Designing a minibinder for a calcium-mediated lectin domain

The target is a calcium-mediated lectin domain-containing protein from Ophiocordycipitaceae.

Target sequence: MPAKVHISANKAIISGASGNFRSATIKANADVLQLVTIRVDETDFRFTGMGEADKIIGSTQLPDSFDKIEVTSEFVDGQKARPSVELRNMGFSSLGAGGKLVIVAENGDDESFDDTIIEFHA

Starting binder sequence: EIIFPPLRLPVTINGKEYLLDANAWRDDETGDFYLNAVALDDDGELVAQYEFQFEEENGRLVLLREITKIIQ

Backbone model:
Amino acid sequence: MPAKVHISANKAIISGASGNFRSATIKANADVLQLVTIRVDETDFRFTGMGEADKIIGSTQLPDSFDKIEVTSEFVDGQKARPSVELRNMGFSSLGAGGKLVIVAENGDDESFDDTIIEFHA
Amino acid sequence: EIIFPPLRLPVTINGKEYLLDANAWRDDETGDFYLNAVALDDDGELVAQYEFQFEEENGRLVLLREITKIIQ
Repeated sequence: MPAKVHISANKAIISGASGNFRSATIKANADVLQLVTIRVDETDFRFTGMGEADKIIGSTQLPDSFDKIEVTSEFVDGQKARPSVELRNMGFSSLGAGGKLVIVAENGDDESFDDTIIEFHA
Repeated sequence: EIIFPPLRLPVTINGKEYLLDANAWRDDETGDFYLNAVALDDDGELVAQYEFQFEEENGRLVLLREITKIIQ
């Protein structure tokens, strides 16, 4: 059974995914700083960056075992970190040797839904 | 490709301690290195934001450009 994803505002909760993902990659398409927190159980992995053309701004290896992952997406408007307006679960896809789960975020200015891209890889 | 882990560094800015969240990566097309970093206060207000570009020269990183440097 694939991982279960529940999205609320600028957060996504991924459960039932222990052993399904070995790493996460974060990408940006924004001219303002994106902030991503990936919480695996009680451990936070924090990433910051900006760029164009799906710029990779960070990655991490995931623990072999966990109960849930919580993704929080924010951006800096020059004064303050603000929550991304909306996240979307783009679903699972399969590529060659494994699949990936893609979560995308929108800051609220162009509705492209690619300001931040969070990929979880098998 | 990312070749550095993200870092959380204690820093003192204007006499107060913060945690600086920093990421670094290398641009495979140019070979340059980038560092992005941010510190926020307890209310989420921006305290510091950095984006620095480095080039590698004789095994050392040399600052090429300060793309962003904000300290509030």

All the structures here are modeled, so read every effect on binding as a prediction rather than a measurement.

In this model, Ala24Pro appears to leave the binder better at binding the target. The starting design has no dependable docked position, whereas this candidate settles into one, with the new loop proline just grazing target Ser59. So light a contact hardly explains the gain. Proline restricts the backbone, so it may instead hold the loop in a useful shape. This becomes the parent sequence.

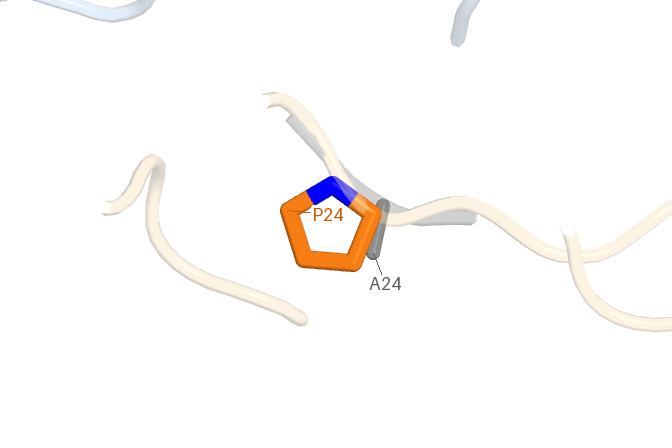
Ala24Pro with the old binder laid onto the new pose, the old side chain gray and the new one orange; target residues, blue in these close-ups, are too distant to be drawn here. Here and below, any dashes link polar atoms that lie close in one sampled model; some don't hold up in repeat predictions, and the text doesn't count them.

For Arg8Asn + Asn23Arg + Glu45Asp + Gln72Leu, we'd expect weaker binding than the parent's. Removing the binder's Arg8 might relieve repulsion from target Arg46, but the candidate also replaces Asn23, which rests against target Phe47, and Gln72, whose hydrogen bond to target Gln79 leucine cannot reproduce. Binder Glu45 only brushes target Gln79 and Lys80 beforehand. The model no longer places the binder reliably, and no single swap can be blamed. The parent stays.

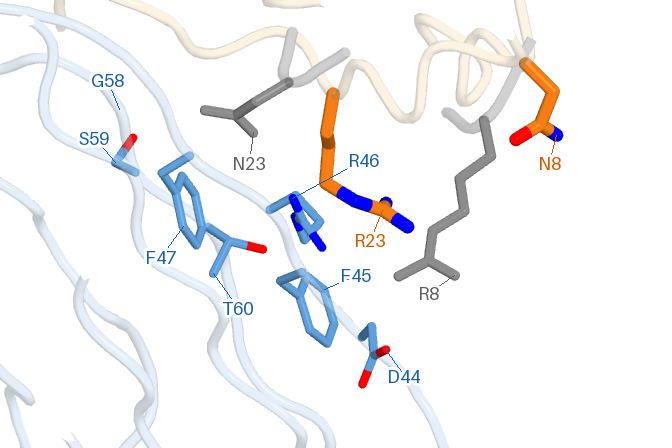
Asn23Arg and Arg8Asn laid onto the earlier pose, near target Phe45, Arg46 and Phe47.

The Gly44Arg swap boosts predicted affinity. The binder's loop glycine already makes a backbone-to-backbone hydrogen bond with target Ala81. Arginine keeps that bond, lies against Ala81 and forms a salt bridge with target Glu74. Its long, positively charged side chain seems well suited to reaching that acid from an anchored backbone. Binder Asn36 also comes to rest on target Thr48. The swap carries forward.

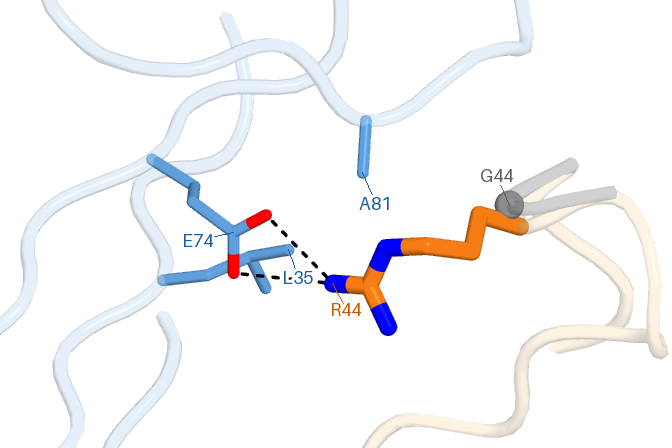
Gly44Arg with target Leu35, Glu74 and Ala81.

Glu45Trp greatly weakens predicted binding. In the parent, this loop glutamate sits against target Gln79 and Lys80, and with tryptophan the docking becomes uncertain. That leaves no new contacts to interpret, so the cause is unclear and may be specific to this parent. The swap is not kept here.

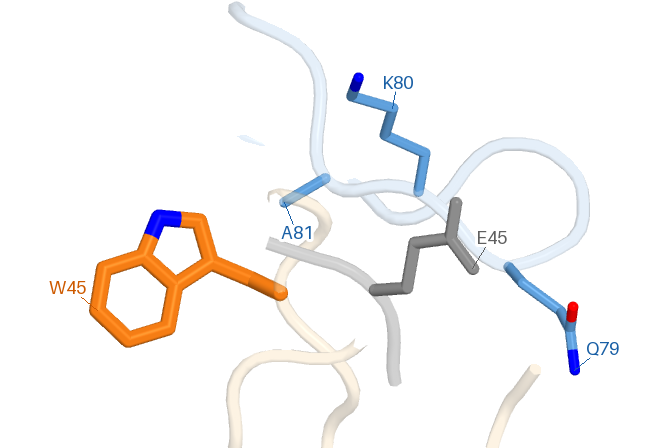
Glu45Trp laid onto the earlier pose beside target Gln79, Lys80 and Ala81.

Arg26Thr + Glu45Lys appears to leave the binder no better or worse at binding in the model. Binder strand position 26 goes from skimming target Ser59 to hydrogen bonding with it through the backbone. Meanwhile, Lys45 has less contact with target Gln79 and Lys80 than the glutamate does, and binder Gln72 loses its bond to target Gln79. Gains and losses may cancel, though a negative charge at 45 looks dispensable. The parent is unchanged.

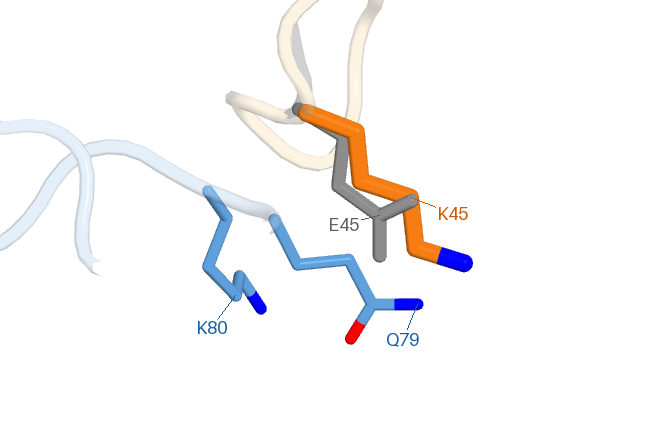
Glu45Lys beside target Gln79 and Lys80.

For Asn23Phe, we'd expect binding to fall below the parent's. The loop asparagine contacts target Phe47, while phenylalanine reaches both Phe45 and Phe47 and adds a backbone hydrogen bond with target Arg46. Binder Leu46 and Ile71 also pick up target Val76 and Gln79, respectively. However, binder Ile3 leaves target Gln61, and binder Gln72 loses its bond to target Gln79. The ring may shift the whole binder, so a richer local fit need not help overall. It is dropped.

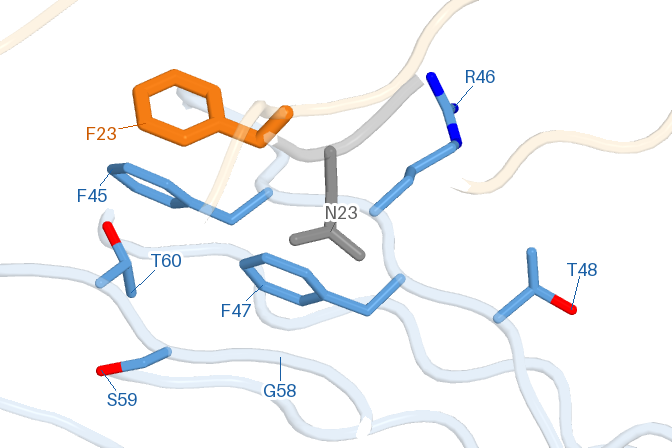
Asn23Phe near target Phe45, Arg46 and Phe47.

The Leu40Ser + Asp43Ile pair compromises predicted affinity. The binder's strand leucine lightly touches target Leu35 and Ala81, which the small, polar serine fails to do. Loop position 43 only grazes target Lys80 either way, though isoleucine removes a charge complementary to it. Binder Leu46 and Ile71 gain the same contacts as in the previous candidate, but binder Arg44 stops leaning on target Ala81 and the Gln72 hydrogen bond goes. Lost nonpolar cover is a plausible cause, though either swap could be responsible. Neither is kept.

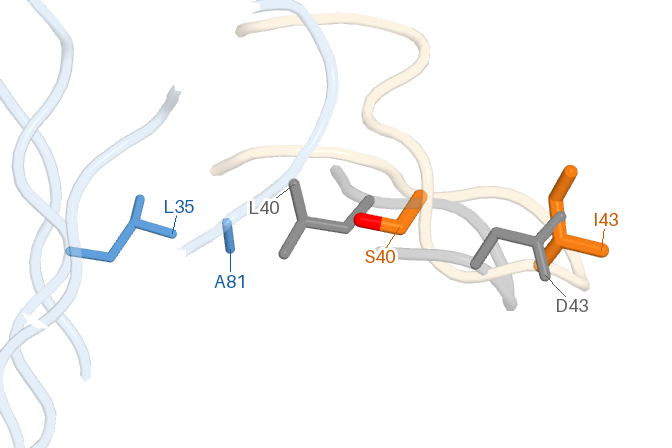
Leu40Ser and Asp43Ile with target Leu35 and Ala81.

Pro6Phe + Arg44Met weakens binding in the prediction. At binder loop position 6, phenylalanine extends contact from target Phe45 to Arg46, Phe47 and Thr60. Methionine preserves both interactions with target Ala81 but, being uncharged, gives up the salt bridge to target Glu74. The binder also loses Trp25's hydrogen bond to the target Ile57 backbone, Asn36's contact with target Thr48 and Val38's with target Leu35. The result fits a useful salt bridge, although the new ring could also be at fault. The parent stands.

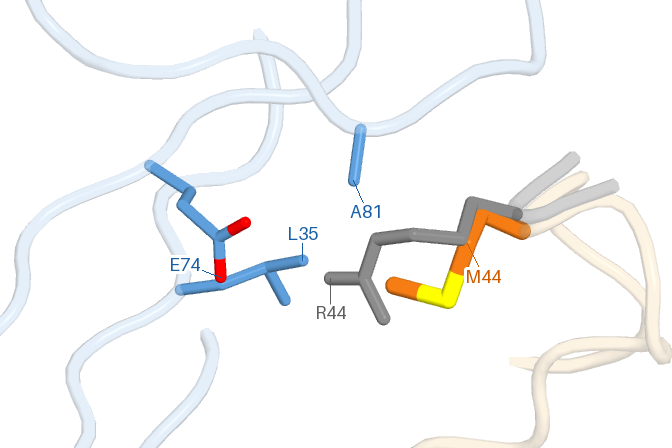
Arg44Met with target Leu35, Glu74 and Ala81.

In this model, Asn23Ser + Ala39Ile + Glu45Trp + Gln72Asn makes a better binder. Ser23 contacts target Phe45 and Phe47, pairs backbones with target Arg46 and adds a further hydrogen bond to that residue's backbone. A small hydroxyl side chain plausibly suits this exposed stretch of main chain. Binder Trp45 now rests on target Gln79 and Lys80, so its earlier setback evidently depends on context.

Binder position 39 has no lasting target contact before or after, and Asn72 only brushes target Gln79, giving up a hydrogen bond. Binder Pro6 gains target Thr43, while Trp25 loses its bond to target Ile57. The credit cannot be divided, and all four swaps enter the parent sequence.

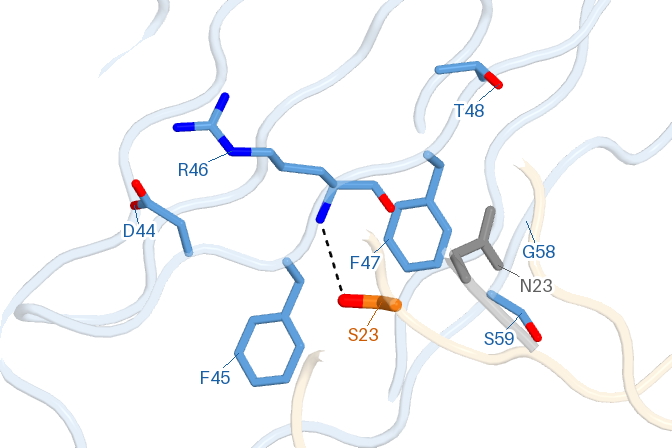
Asn23Ser alongside target Phe45, Arg46 and Phe47.

For Leu46Phe, we'd expect binding on par with the parent's. Both loop residues lie against target Gln79 and share a backbone hydrogen bond with it, suggesting that either hydrophobic side chain serves. Binder Trp25 and Arg26 gain hydrogen bonds to target Ile57 and Ser59, respectively, without a net benefit. Leucine stays.

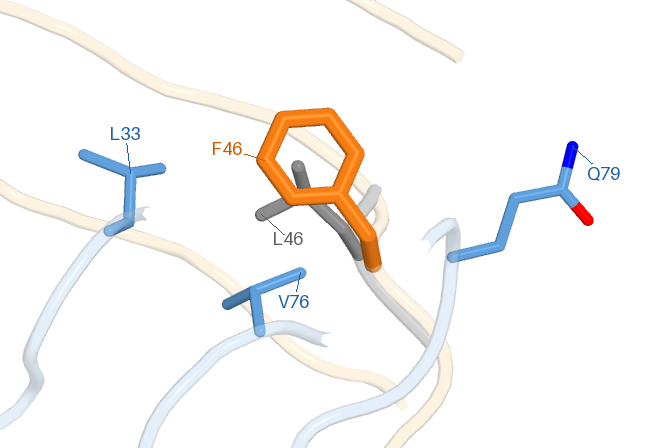
Leu46Phe near target Leu33, Val76 and Gln79.

The Trp45Tyr swap spares predicted affinity. The smaller ring keeps this binder loop's contact with target Lys80 but gives up target Gln79. Either aromatic can presumably lie along the lysine's hydrocarbon stem, and the extra reach seems to matter little. The parent keeps tryptophan.

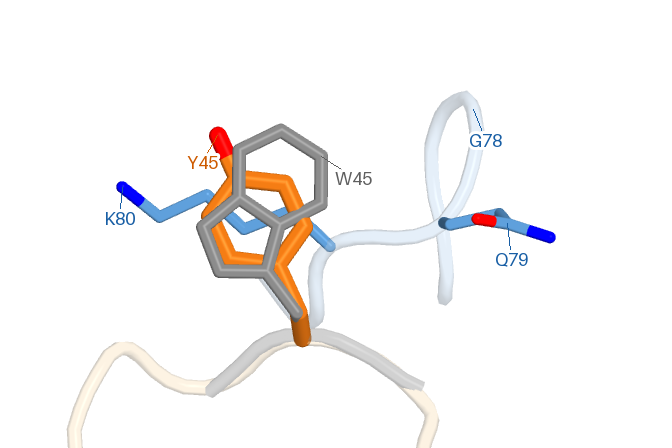
Trp45Tyr beside target Gly78, Gln79 and Lys80.

Gln49Leu + Ile71Tyr strengthens modeled binding. Both swaps sit on binder strands. Position 49 touches target Leu33 before and after, but leucine offers it a fully nonpolar partner. Tyr71 settles against target Gln79, where the parent's isoleucine has no consistent contact. Binder Trp25 also regains its bond to the target Ile57 backbone. Either swap could drive the gain, and both carry forward.

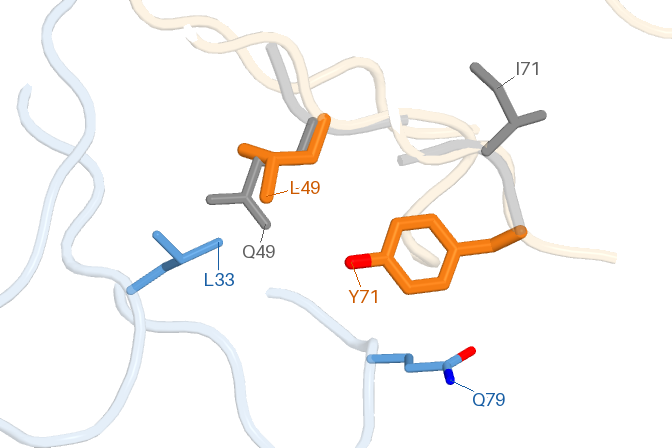
Gln49Leu and Ile71Tyr with target Leu33 and Gln79.

Asn36Val appears to leave the binder far worse at binding in this model. The parent's strand asparagine rests on target Thr48, and with valine no reliable complex emerges. Valine branches close to the backbone and has no hydrogen-bonding side chain, so either its shape or its lack of polarity may be the trouble. Asparagine stays.

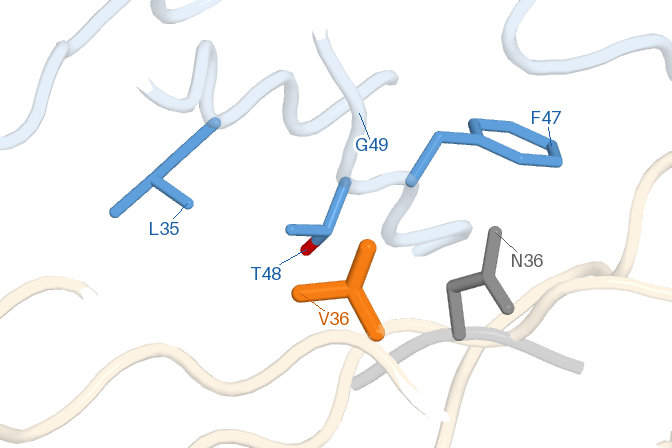
Asn36Val laid onto the earlier pose near target Leu35, Phe47 and Thr48.

For Val38Leu, we'd expect about the same binding as the parent's. The longer strand residue trades target Leu35 for Thr48, which binder Asn36 stops touching, while binder Leu46 picks up target Lys80. This looks like a reshuffling of contacts with no net gain, and valine is retained.

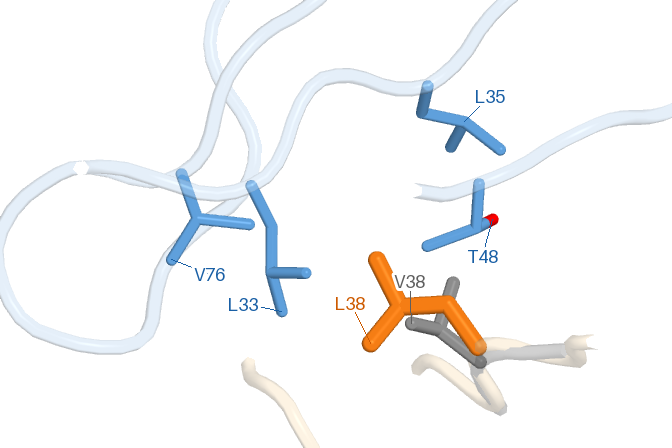
Val38Leu among target Leu33, Leu35, Thr48 and Val76.

The Leu46Gln swap severely compromises predicted affinity. The binder's leucine covers target Val76 and Gln79 and bonds to the Gln79 backbone, whereas the glutamine candidate has no convincing docked arrangement. Since phenylalanine is tolerated here, the likely problem is putting a polar amide in a spot that favors a hydrophobic group. The parent holds.

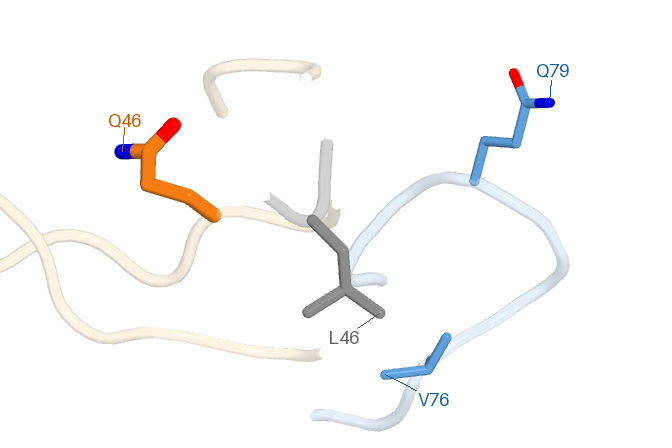
Leu46Gln laid onto the earlier pose beside target Val76 and Gln79.

Ile2Leu + Asn14Lys + Ala22Gly + Asp42Lys strengthens predicted binding. Binder loop position 2 loses its faint touch on target Gln61, loop positions 14 and 42 stay clear of the target, and strand position 22 still only grazes target Arg46. Elsewhere, binder Asn36 gains a hydrogen bond to the target Thr48 backbone and Pro6 leaves target Thr43. The swapped residues' own contacts don't explain the gain, which may come indirectly from altered charge or backbone freedom. All four are kept.

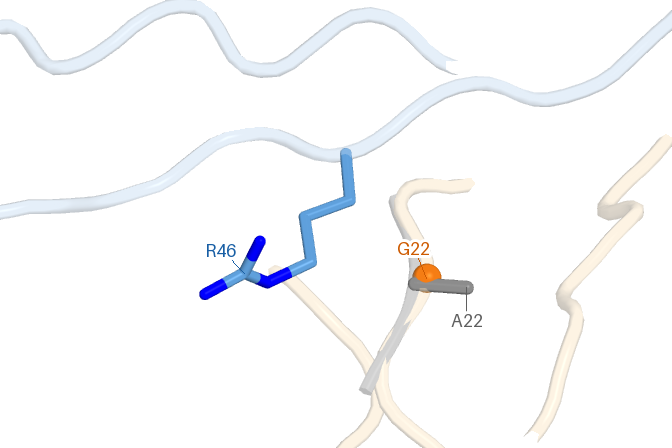
Ala22Gly beside target Arg46.

That candidate is the best overall, with a confidently modeled interface and far better predicted binding than the start.

Final binder sequence: ELIFPPLRLPVTIKGKEYLLDGSPWRDDETGDFYLNAVILDKDRWLVALYEFQFEEENGRLVLLREITKIYN

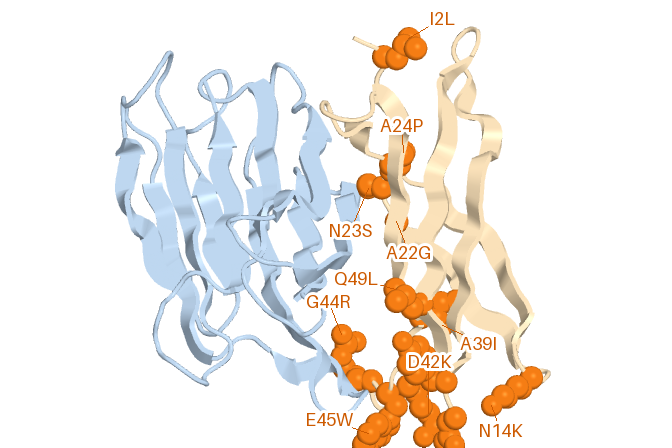
The final complex, with the target pale blue, the binder pale orange and side chains that differ from the start as orange spheres.

The predictions favor a binder that combines backbone hydrogen bonds with well-placed nonpolar contacts. Around target Phase45 to Thr48, that means serine at binder position 23 and asparagine at 36, both bonding to the target backbone. Proline at 24 is favored, probably for shape. Binder Trp25 covers target Phe47 and Ile56 through Ser59, Asp21 forms a salt bridge with target Arg46, and Ile3 touches target Gln61, though none of these three is tested by a swap.

On the neighboring patch, the models favor arginine at binder position 44 to pair with target Glu74, tryptophan or tyrosine at 45 against target Lys80, and leucine or phenylalanine at 46 against target Gln79. Binder Val38, Leu40 and Leu49 supply nonpolar partners for target Leu35, Ala81 and Leu33, respectively, and Tyr71 adds a ring against target Gln79. The predictions argue against phenylalanine at binder position 23, valine at 36 and glutamine at 46, and less firmly against removing the charge at 44 or shrinking Leu40. Tryptophan at 45 fares well only alongside other swaps, so check it in the sequence you actually plan to use.